# Editing a minibinder against a bacterial thioesterase

The binder covers a mostly helical surface near the start of the target chain, a bacterial thioesterase. Nonpolar side chains and small glycines and alanines make up much of this patch, with positively charged residues among them. The binder is a 69-residue protein with three helices.

Target sequence: MANETATYRGWKKLPDNRLGHALFSVGMIARVPYFGTVVPNVVRLEPGLCEVTAPKWFGIHNHLGTFHAIAACNLAEVAMGMLSEATVPTSHRWIPKAMNVQYLAKAESGLRAVAKLERIPDFAAVTEGTEMVVPISIYDKHGVEVVHADITTWVTPK

Starting binder sequence: QSEEEREEIAFDRGFQYLAEWIKAVERKGLDPDSDETVREVRALAMRVQAEAGGDPEAGGRRLLRIVAQ

In silico complex, binder last:
């Protein structure tokens, strides 16, 4: 608890229902307004895991009716950032270092991004710096993975 | 307090105000899973946060005052 971020404590204070998810997501957008462009809604958050949705809306799709590629990358960044806020203790900092992304299929619906760590690092053992690679799978409404991203974060002690 | 610590405190208090606000909404009998309710509340919360300049404590406090009306 003392090592948890205000972001993750805030998630836990709010009820696990649609209103609580929406208000948490508003709080996140207030902190990082650029993320608001994809209209994110965080639906699950715990150490090592984040699920966030983004609707298809007029301003987010291209002239072919598909979700813009850069907007999908923004959604991946949201998922990575929220996972990191729930996972990295306040004794440490994190910053994105690199992103590798694959566009696997047409993204023609609203999207659901799932960021999930296979293993959470032992942060107490991190005294100088370490990479934490966050894999993110983005699915369409049919459960088809349309984008995969691996975001490398650099985690250092404060 | 460093600037980072002050920001964390402001977010923590902002989320506390939001938690109190949801309790007030539930006491009024509004359905927290209604599409219309969630959409309208999200839009209001976004507007209030923008007016507060992104200050999570001020935004949360202002939102709570509005709902109390």
């Amino acid at each position: 608890m003392a090592n948890e971020t205000a972001t993750y404590r805030g998630w836990k204070k709010l009820p696990d229902n649609r209103l609580g998810h929406a208000l948490f997501s508003v709080g996140m957008i207030a902190r990082v307004p650029y993320f608001g462009t994809v209209v994110p809604n965080v639906v699950r958050l715990e150490p090592g895991l984040c699920e966030v949705t983004a609707p298809k809306w007029f301003g987010i799709h291209n002239h072919l009716g598909t979700f813009h590629a850069i907007a999908a990358c923004n959604l991946a960044e949201v998922a990575m950032g929220m996972l990191s806020e729930a996972t990295v203790p306040t004794s440490h900092r994190w910053i994105p270092k690199a992103m590798n992304v694959q566009y696997l299929a047409k993204a023609e619906s609203g999207l659901r991004a799932v960021a999930k760590l296979e293993r959470i690092p032992d942060f107490a053992a991190v005294t100088e710096g370490t990479e934490m690679v966050v894999p993110i799978s983005i699915y369409d409404k049919h459960g088809v993975e349309v984008v995969h991203a691996d975001i490398t974060t650099w985690v250092t002690p404060k | 307090q460093s600037e980072e610590e002050r920001e964390e405190i402001a977010f923590d208090r902002g989320f506390q105000y939001l938690a109190e606000w949801i309790k007030a909404v539930e006491r009024k009998g509004l359905d927290p899973d209604s599409d219309e309710t969630v959409r309208e509340v999200r839009a209001l919360a976004m507007r209030v946060q923008a007016e507060a300049g992104g200050d999570p404590e001020a935004g949360g406090r202002r939102l709570l005052r509005i709902v109390a009306q």

Every structure and change in binding described here is computed, and none is measured. Each variant is built on the incumbent, the best design so far, and compared with it. Edits always refer to binder residues.

## 1. E8D

Does E8D give the binder better predicted affinity than the starting design has? No, about equal affinity, so the edit is dropped.

In the binder's first helix, E8 forms a salt bridge with target R31 and a hydrogen bond to the backbone of target A6, but lies near the like charge of target E85. The shorter aspartate simply rests against A6. Relief from repulsion may offset the lost bonds.

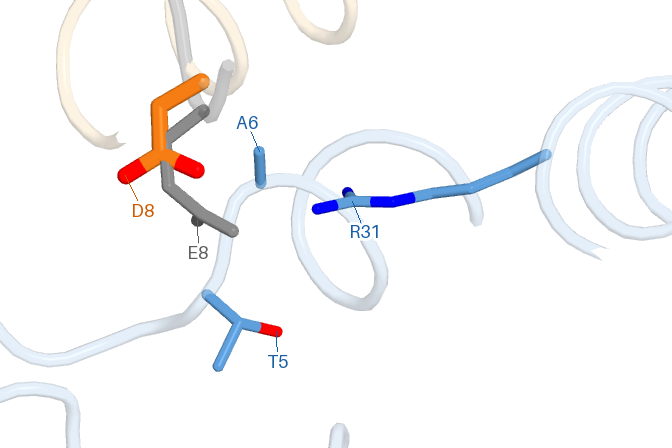
E8D is shown beside target T5, A6 and R31, with the old side chain gray, the new one orange and target residues blue. The close-ups each come from a single predicted structure, whose polar contacts are dashed; only those that persist from model to model count as bonds in the text.

## 2. E7Y

Is the E7Y variant expected to bind more tightly than the incumbent? No, just as tightly, and E7 stays.

This first-helix glutamate also pairs with target R31. Tyrosine lies against the arginine instead, and binder F11 gains contact with target G27, while binder E4 and E8 lose polar links to target K158 and A6, respectively. The added packing seems to compensate.

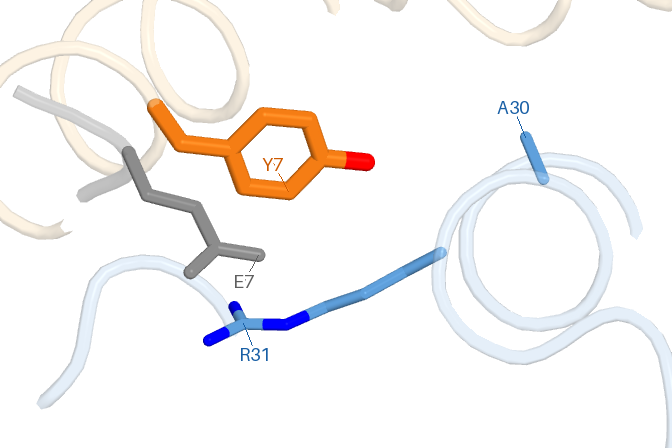
E7Y is shown with target A30 and R31.

## 3. Q16D

Would you expect Q16D to leave the target more firmly bound? Yes, the prediction is for firmer binding, and this variant becomes the incumbent.

Q16, in the binder's first helix, only grazes target K13, whereas aspartate forms a salt bridge with it. Binder F11 also gains contacts with target A6, T7 and G27. The likely benefit is a negative charge beside the lysine, joining that of binder D12.

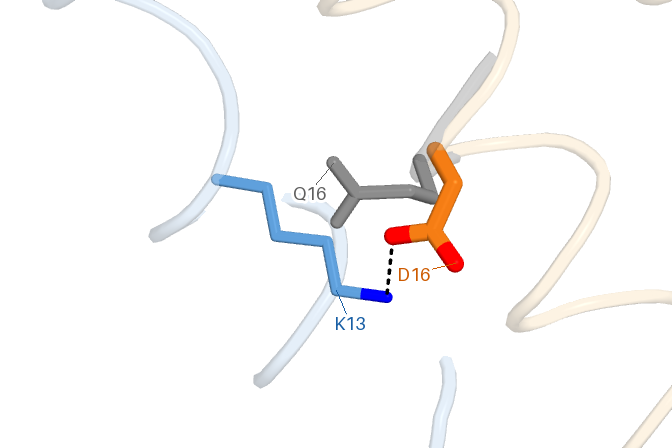
Q16D is shown with target K13.

## 4. F15T, D16Q and G54V

Does the variant with F15T, D16Q and G54V show enhanced computed affinity over the incumbent? No, greatly diminished, and the edits are discarded.

In the incumbent, first-helix F15 nestles against target G10, L14, F24 and G27, binder D16 pairs with target K13, and binder loop residue G54 brushes target A30. The variant cannot be placed reliably on the target, so its contacts are unknown. Losing both ring and charge is a plausible cause, but no edit can be singled out.

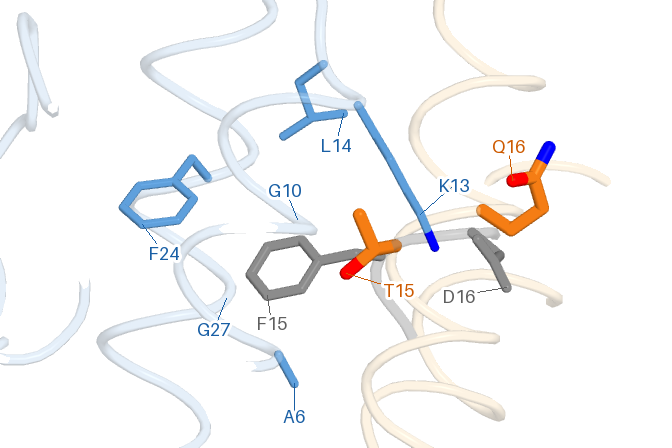
F15T and D16Q are shown with target G10, K13, L14, F24 and G27.

## 5. F15L

Which direction does predicted binding move with F15L? Steeply downward, so F15 stays.

Again no trustworthy bound arrangement emerges, this time after a single edit. Leucine is hydrophobic too, but smaller and not flat. Target G10 and G27 have no side chains, and a broad ring probably covers the backbone they expose while also reaching target L14 and F24.

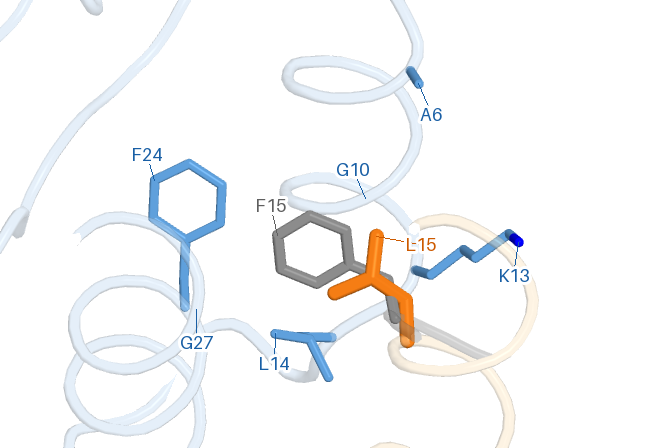
F15L is shown with target G10, L14, F24 and G27.

## 6. P56Y

Does P56Y give better modelled affinity than the incumbent has? No, about equal affinity, and the incumbent stands.

P56, in the binder's third helix, has no consistent contact with the target. Tyrosine reaches target A30 and R31, but that extra packing apparently adds little in this design.

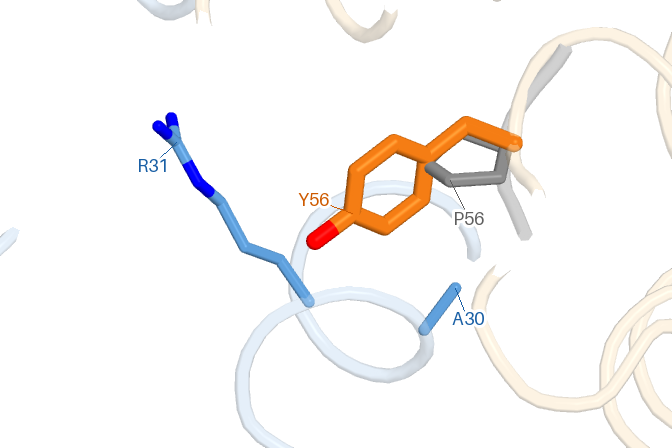
P56Y is shown with target A30 and R31.

## 7. D16W

Is the D16W variant predicted to bind more tightly than the incumbent? No, less tightly, so D16 remains.

Tryptophan gives up the salt bridge with target K13 and scarcely meets that residue. Binder D12 also loses its backbone hydrogen bond to the lysine. Bulk appears to be a poor substitute for complementary charge here.

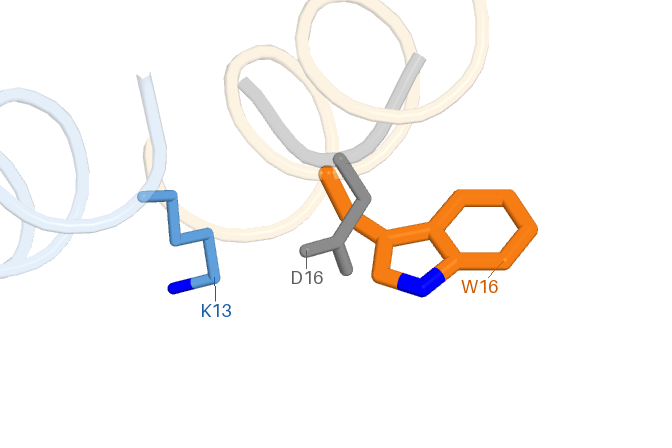
D16W is shown with target K13.

## 8. L18F, D33N and P56Y

Do you think L18F, D33N and P56Y together leave the target more firmly bound? Yes, far more firmly in the prediction, and all three pass into the new incumbent.

First-helix L18 touches target L23, and the larger phenylalanine extends to target V26 as well. In the binder's loop, N33 keeps the contacts that aspartate makes with target R18. Binder Y56 again lies against target A30 and R31. Since P56Y alone changes little, fuller hydrophobic coverage by F18 is a reasonable guess, but the edits may depend on one another.

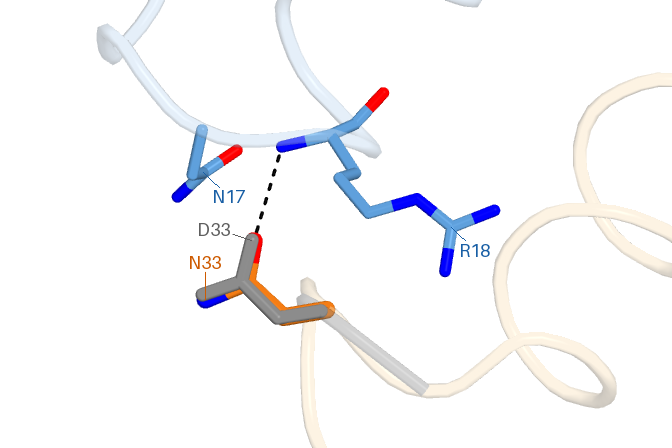
D33N is shown with target N17 and R18.

## 9. V38W

Does the V38W variant show enhanced predicted affinity over the incumbent? No, sharply diminished, and V38 is kept.

This second-helix valine sits against target R18 and L19. Tryptophan touches target R18 and A22 and hydrogen bonds to the R18 backbone, but leaves L19. Binder P32 also loses target N17, and binder N33 loses part of its hold on R18. The large ring probably pushes the neighbouring binder loop out of position.

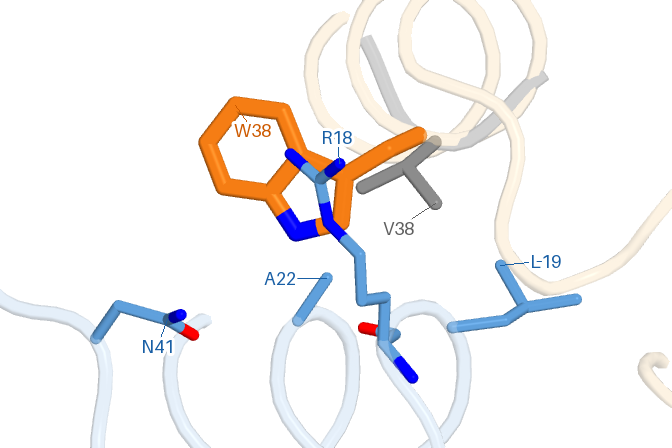
V38W is shown with target R18, L19, A22 and N41.

## 10. R42Q

Which way does computed binding move with R42Q? It stays essentially flat, so the edit is left behind.

R42, in the binder's second helix, hydrogen bonds to the backbone of target P40. Glutamine instead touches target A22 and bonds to its backbone, while binder Q49 loses contact with target A30. The exchange appears roughly even.

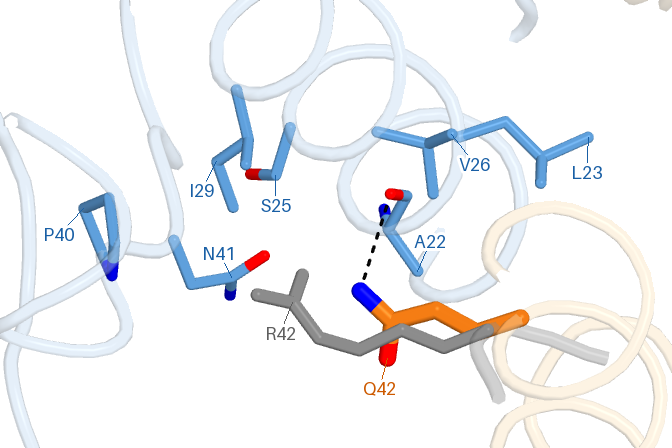
R42Q is shown with target A22, V26, P40 and their neighbours.

## 11. E7R

Does E7R give the binder better predicted affinity than the incumbent has? No, far poorer affinity, and E7 is retained.

The salt bridge with target R31 disappears, and the new arginine finds no stable partner. Binder F11 and F15 both lose target G27, although F15 picks up target M28. Since uncharged tyrosine is tolerated here, repulsion from R31 is a likelier explanation than the missing bridge alone.

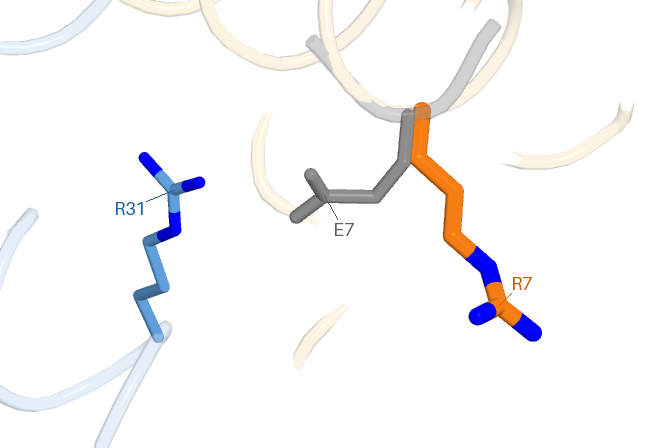
E7R is shown with target R31.

## 12. Q49I

Is the Q49I variant modelled to bind more tightly than the incumbent? No, less tightly, so it is set aside.

From the binder's second helix, Q49 lies across target V26 and A30. Isoleucine only skims them. Elsewhere, binder F15 loses target G27 and binder F11 gains target M28. A shorter side chain that branches near the backbone may lack the reach this position needs.

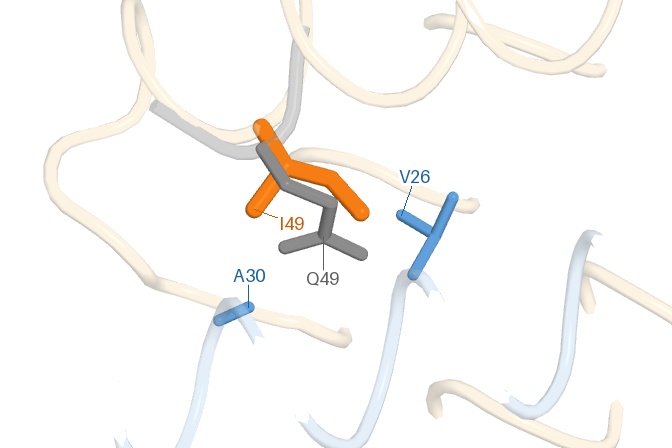
Q49I is shown with target V26 and A30.

## 13. D16R

Would you guess that D16R leaves the target more firmly bound? No, predicted binding is much less firm, and the aspartate stays.

Arginine still rests against target K13, but cannot form a salt bridge with it, and the backbone hydrogen bond from binder D12 to K13 is lost. Charge offers a consistent reading of this position: negative does best, neutral glutamine and tryptophan do worse, and positive brings a large penalty.

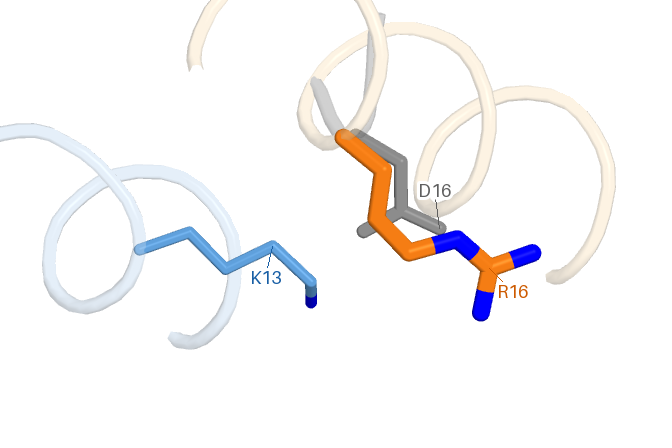
D16R is shown with target K13.

## 14. M46G

Does the M46G variant show enhanced computed affinity over the incumbent? No, comparable affinity, and M46 remains.

This second-helix methionine covers target V26 and I29. Glycine keeps only a faint touch on V26, while binder R42 gains a hydrogen bond to target N41. Either the methionine contributes little or the new bond makes up for it.

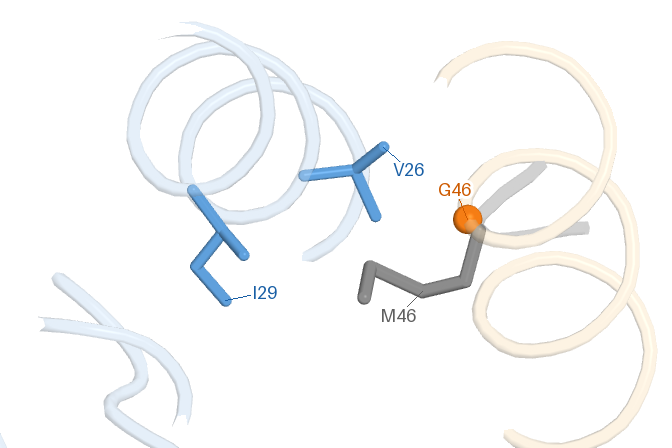
M46G is shown with target V26 and I29.

## 15. E40R

Which direction does predicted binding move with E40R? Downward, so the edit is rejected.

Neither side chain at this second-helix position makes lasting contact with the target, so the contacts do not explain the result. Making the binder more positive near a positively charged patch is one possible cause.

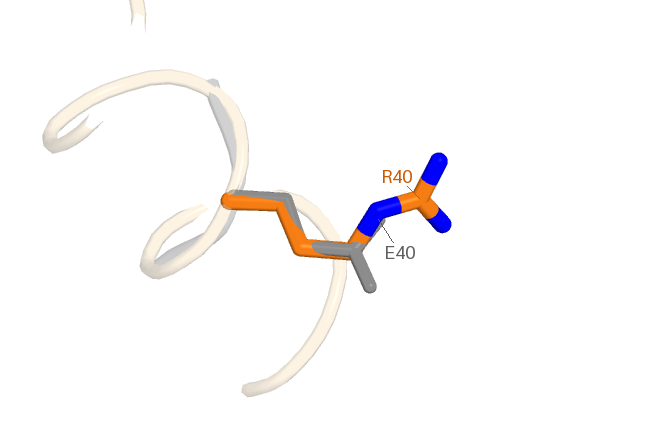
E40R is shown with no target residue close enough to be drawn.

## 16. W21T

Does W21T give better modelled affinity than the incumbent has? Yes, far better, and this variant takes over as the incumbent.

First-helix W21 leans on target L23, whereas threonine makes no consistent target contact. Binder L63, in the third helix, now meets L23, and binder R42 trades its hydrogen bond to target P40 for contact with target A22. Removing the bulky ring may let the surrounding helices settle more closely onto the target.

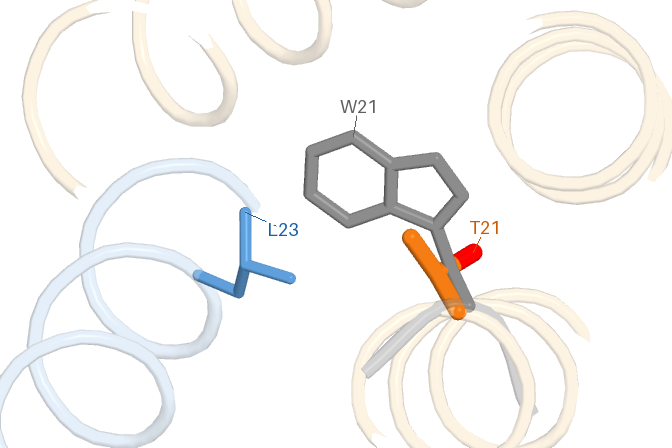
W21T is shown with target L23.

## 17. N33D

Is the N33D variant expected to bind more tightly than the incumbent? No, just as tightly, so N33 stays.

Both loop residues touch target R18 and make the same hydrogen bonds with it. These involve backbone groups, which may explain why charge matters little. This reversal suggests that D33N contributes little to the gain in variant 8.

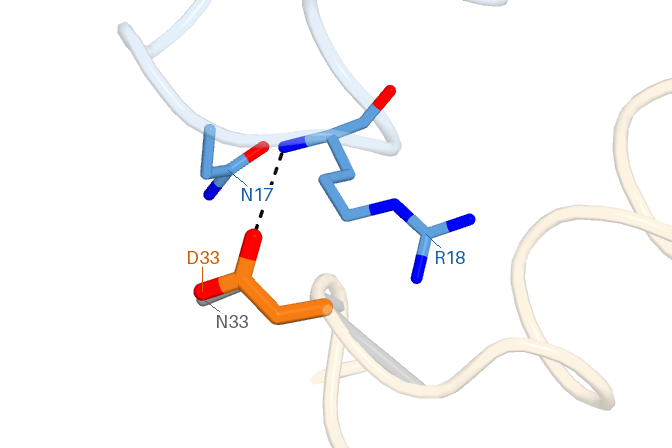
N33D is shown with target N17 and R18.

## 18. F11Q, F15M and L63Y

Do you expect F11Q, F15M and L63Y to leave the target more firmly bound? No, computed binding is far less firm, and none is carried forward.

First-helix F11 spans target A6, T7, G27 and R31. Glutamine keeps A6 and R31 and hydrogen bonds to T7, but loses G27. Binder M15 retains only target G10, while binder Y63 touches target L23 as leucine does. Among other shifts, binder E8 loses its bonds to target A6 and R31. Reduced aromatic packing from the first helix is a likely cause, consistent with F15L, though the individual effects cannot be separated.

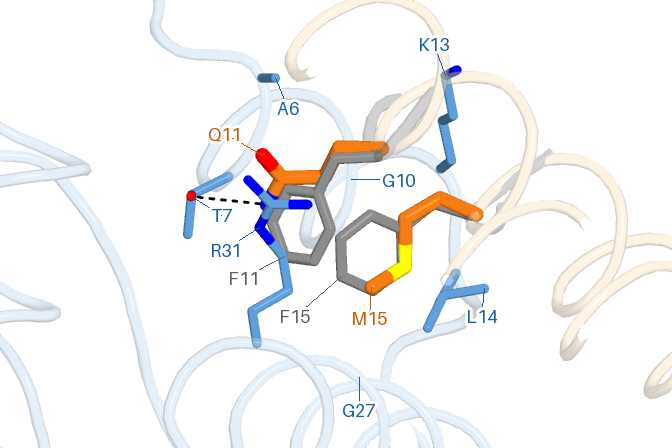
F15M and F11Q are shown with target A6, T7, G10, L14, G27 and R31.

## 19. Q49M

Does the Q49M variant show enhanced predicted affinity over the incumbent? No, comparable affinity, and Q49 is kept.

In this incumbent, Q49 touches target A30. Methionine reaches target V26 as well, while binder L63 loses target L23. Together with Q49I, this suggests that length and flexibility matter more here than polarity.

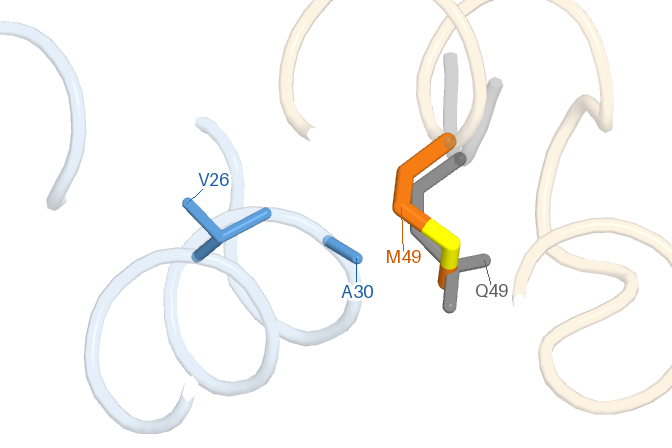
Q49M is shown with target V26 and A30.

## The best design and what the target wants

The best design is variant 16, which carries Q16D, L18F, W21T, D33N and P56Y. Its predicted binding is far better than that of the start, and its interface is modelled with confidence.

Final binder sequence: QSEEEREEIAFDRGFDYFAETIKAVERKGLDPNSDETVREVRALAMRVQAEAGGDYEAGGRRLLRIVAQ

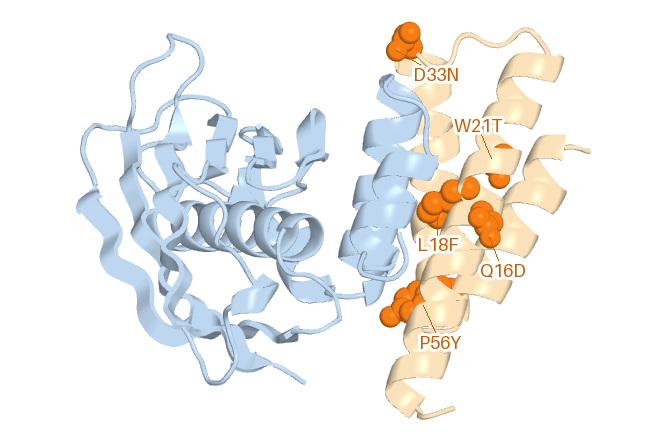
The final complex is shown with the target pale blue, the binder pale orange and the side chains that differ from the start as orange spheres.

The predictions favor an aromatic face on the binder's first helix. The evidence is strongest for F15, over target G10, L14, F24 and G27, where even leucine is very costly. Binder F11 and F18 extend that face, although neither is tested alone.

They also favor acidic residues opposite the target's positive charges, most clearly binder D16 beside target K13. Binder position 7, facing target R31, accepts glutamate or tyrosine. Arginine is best avoided at both positions, and at binder position 40.

Elsewhere, the predictions favor a good fit over added bulk: compact valine at binder position 38, beside the loop that holds target R18 and L19, threonine at 21, and a long, flexible side chain at 49. Binder positions 8, 33, 42, 46 and 56 tolerate the edits tried. For predicted binding, avoid tryptophan at 16, 21 or 38, isoleucine at 49, and losing the ring at 15.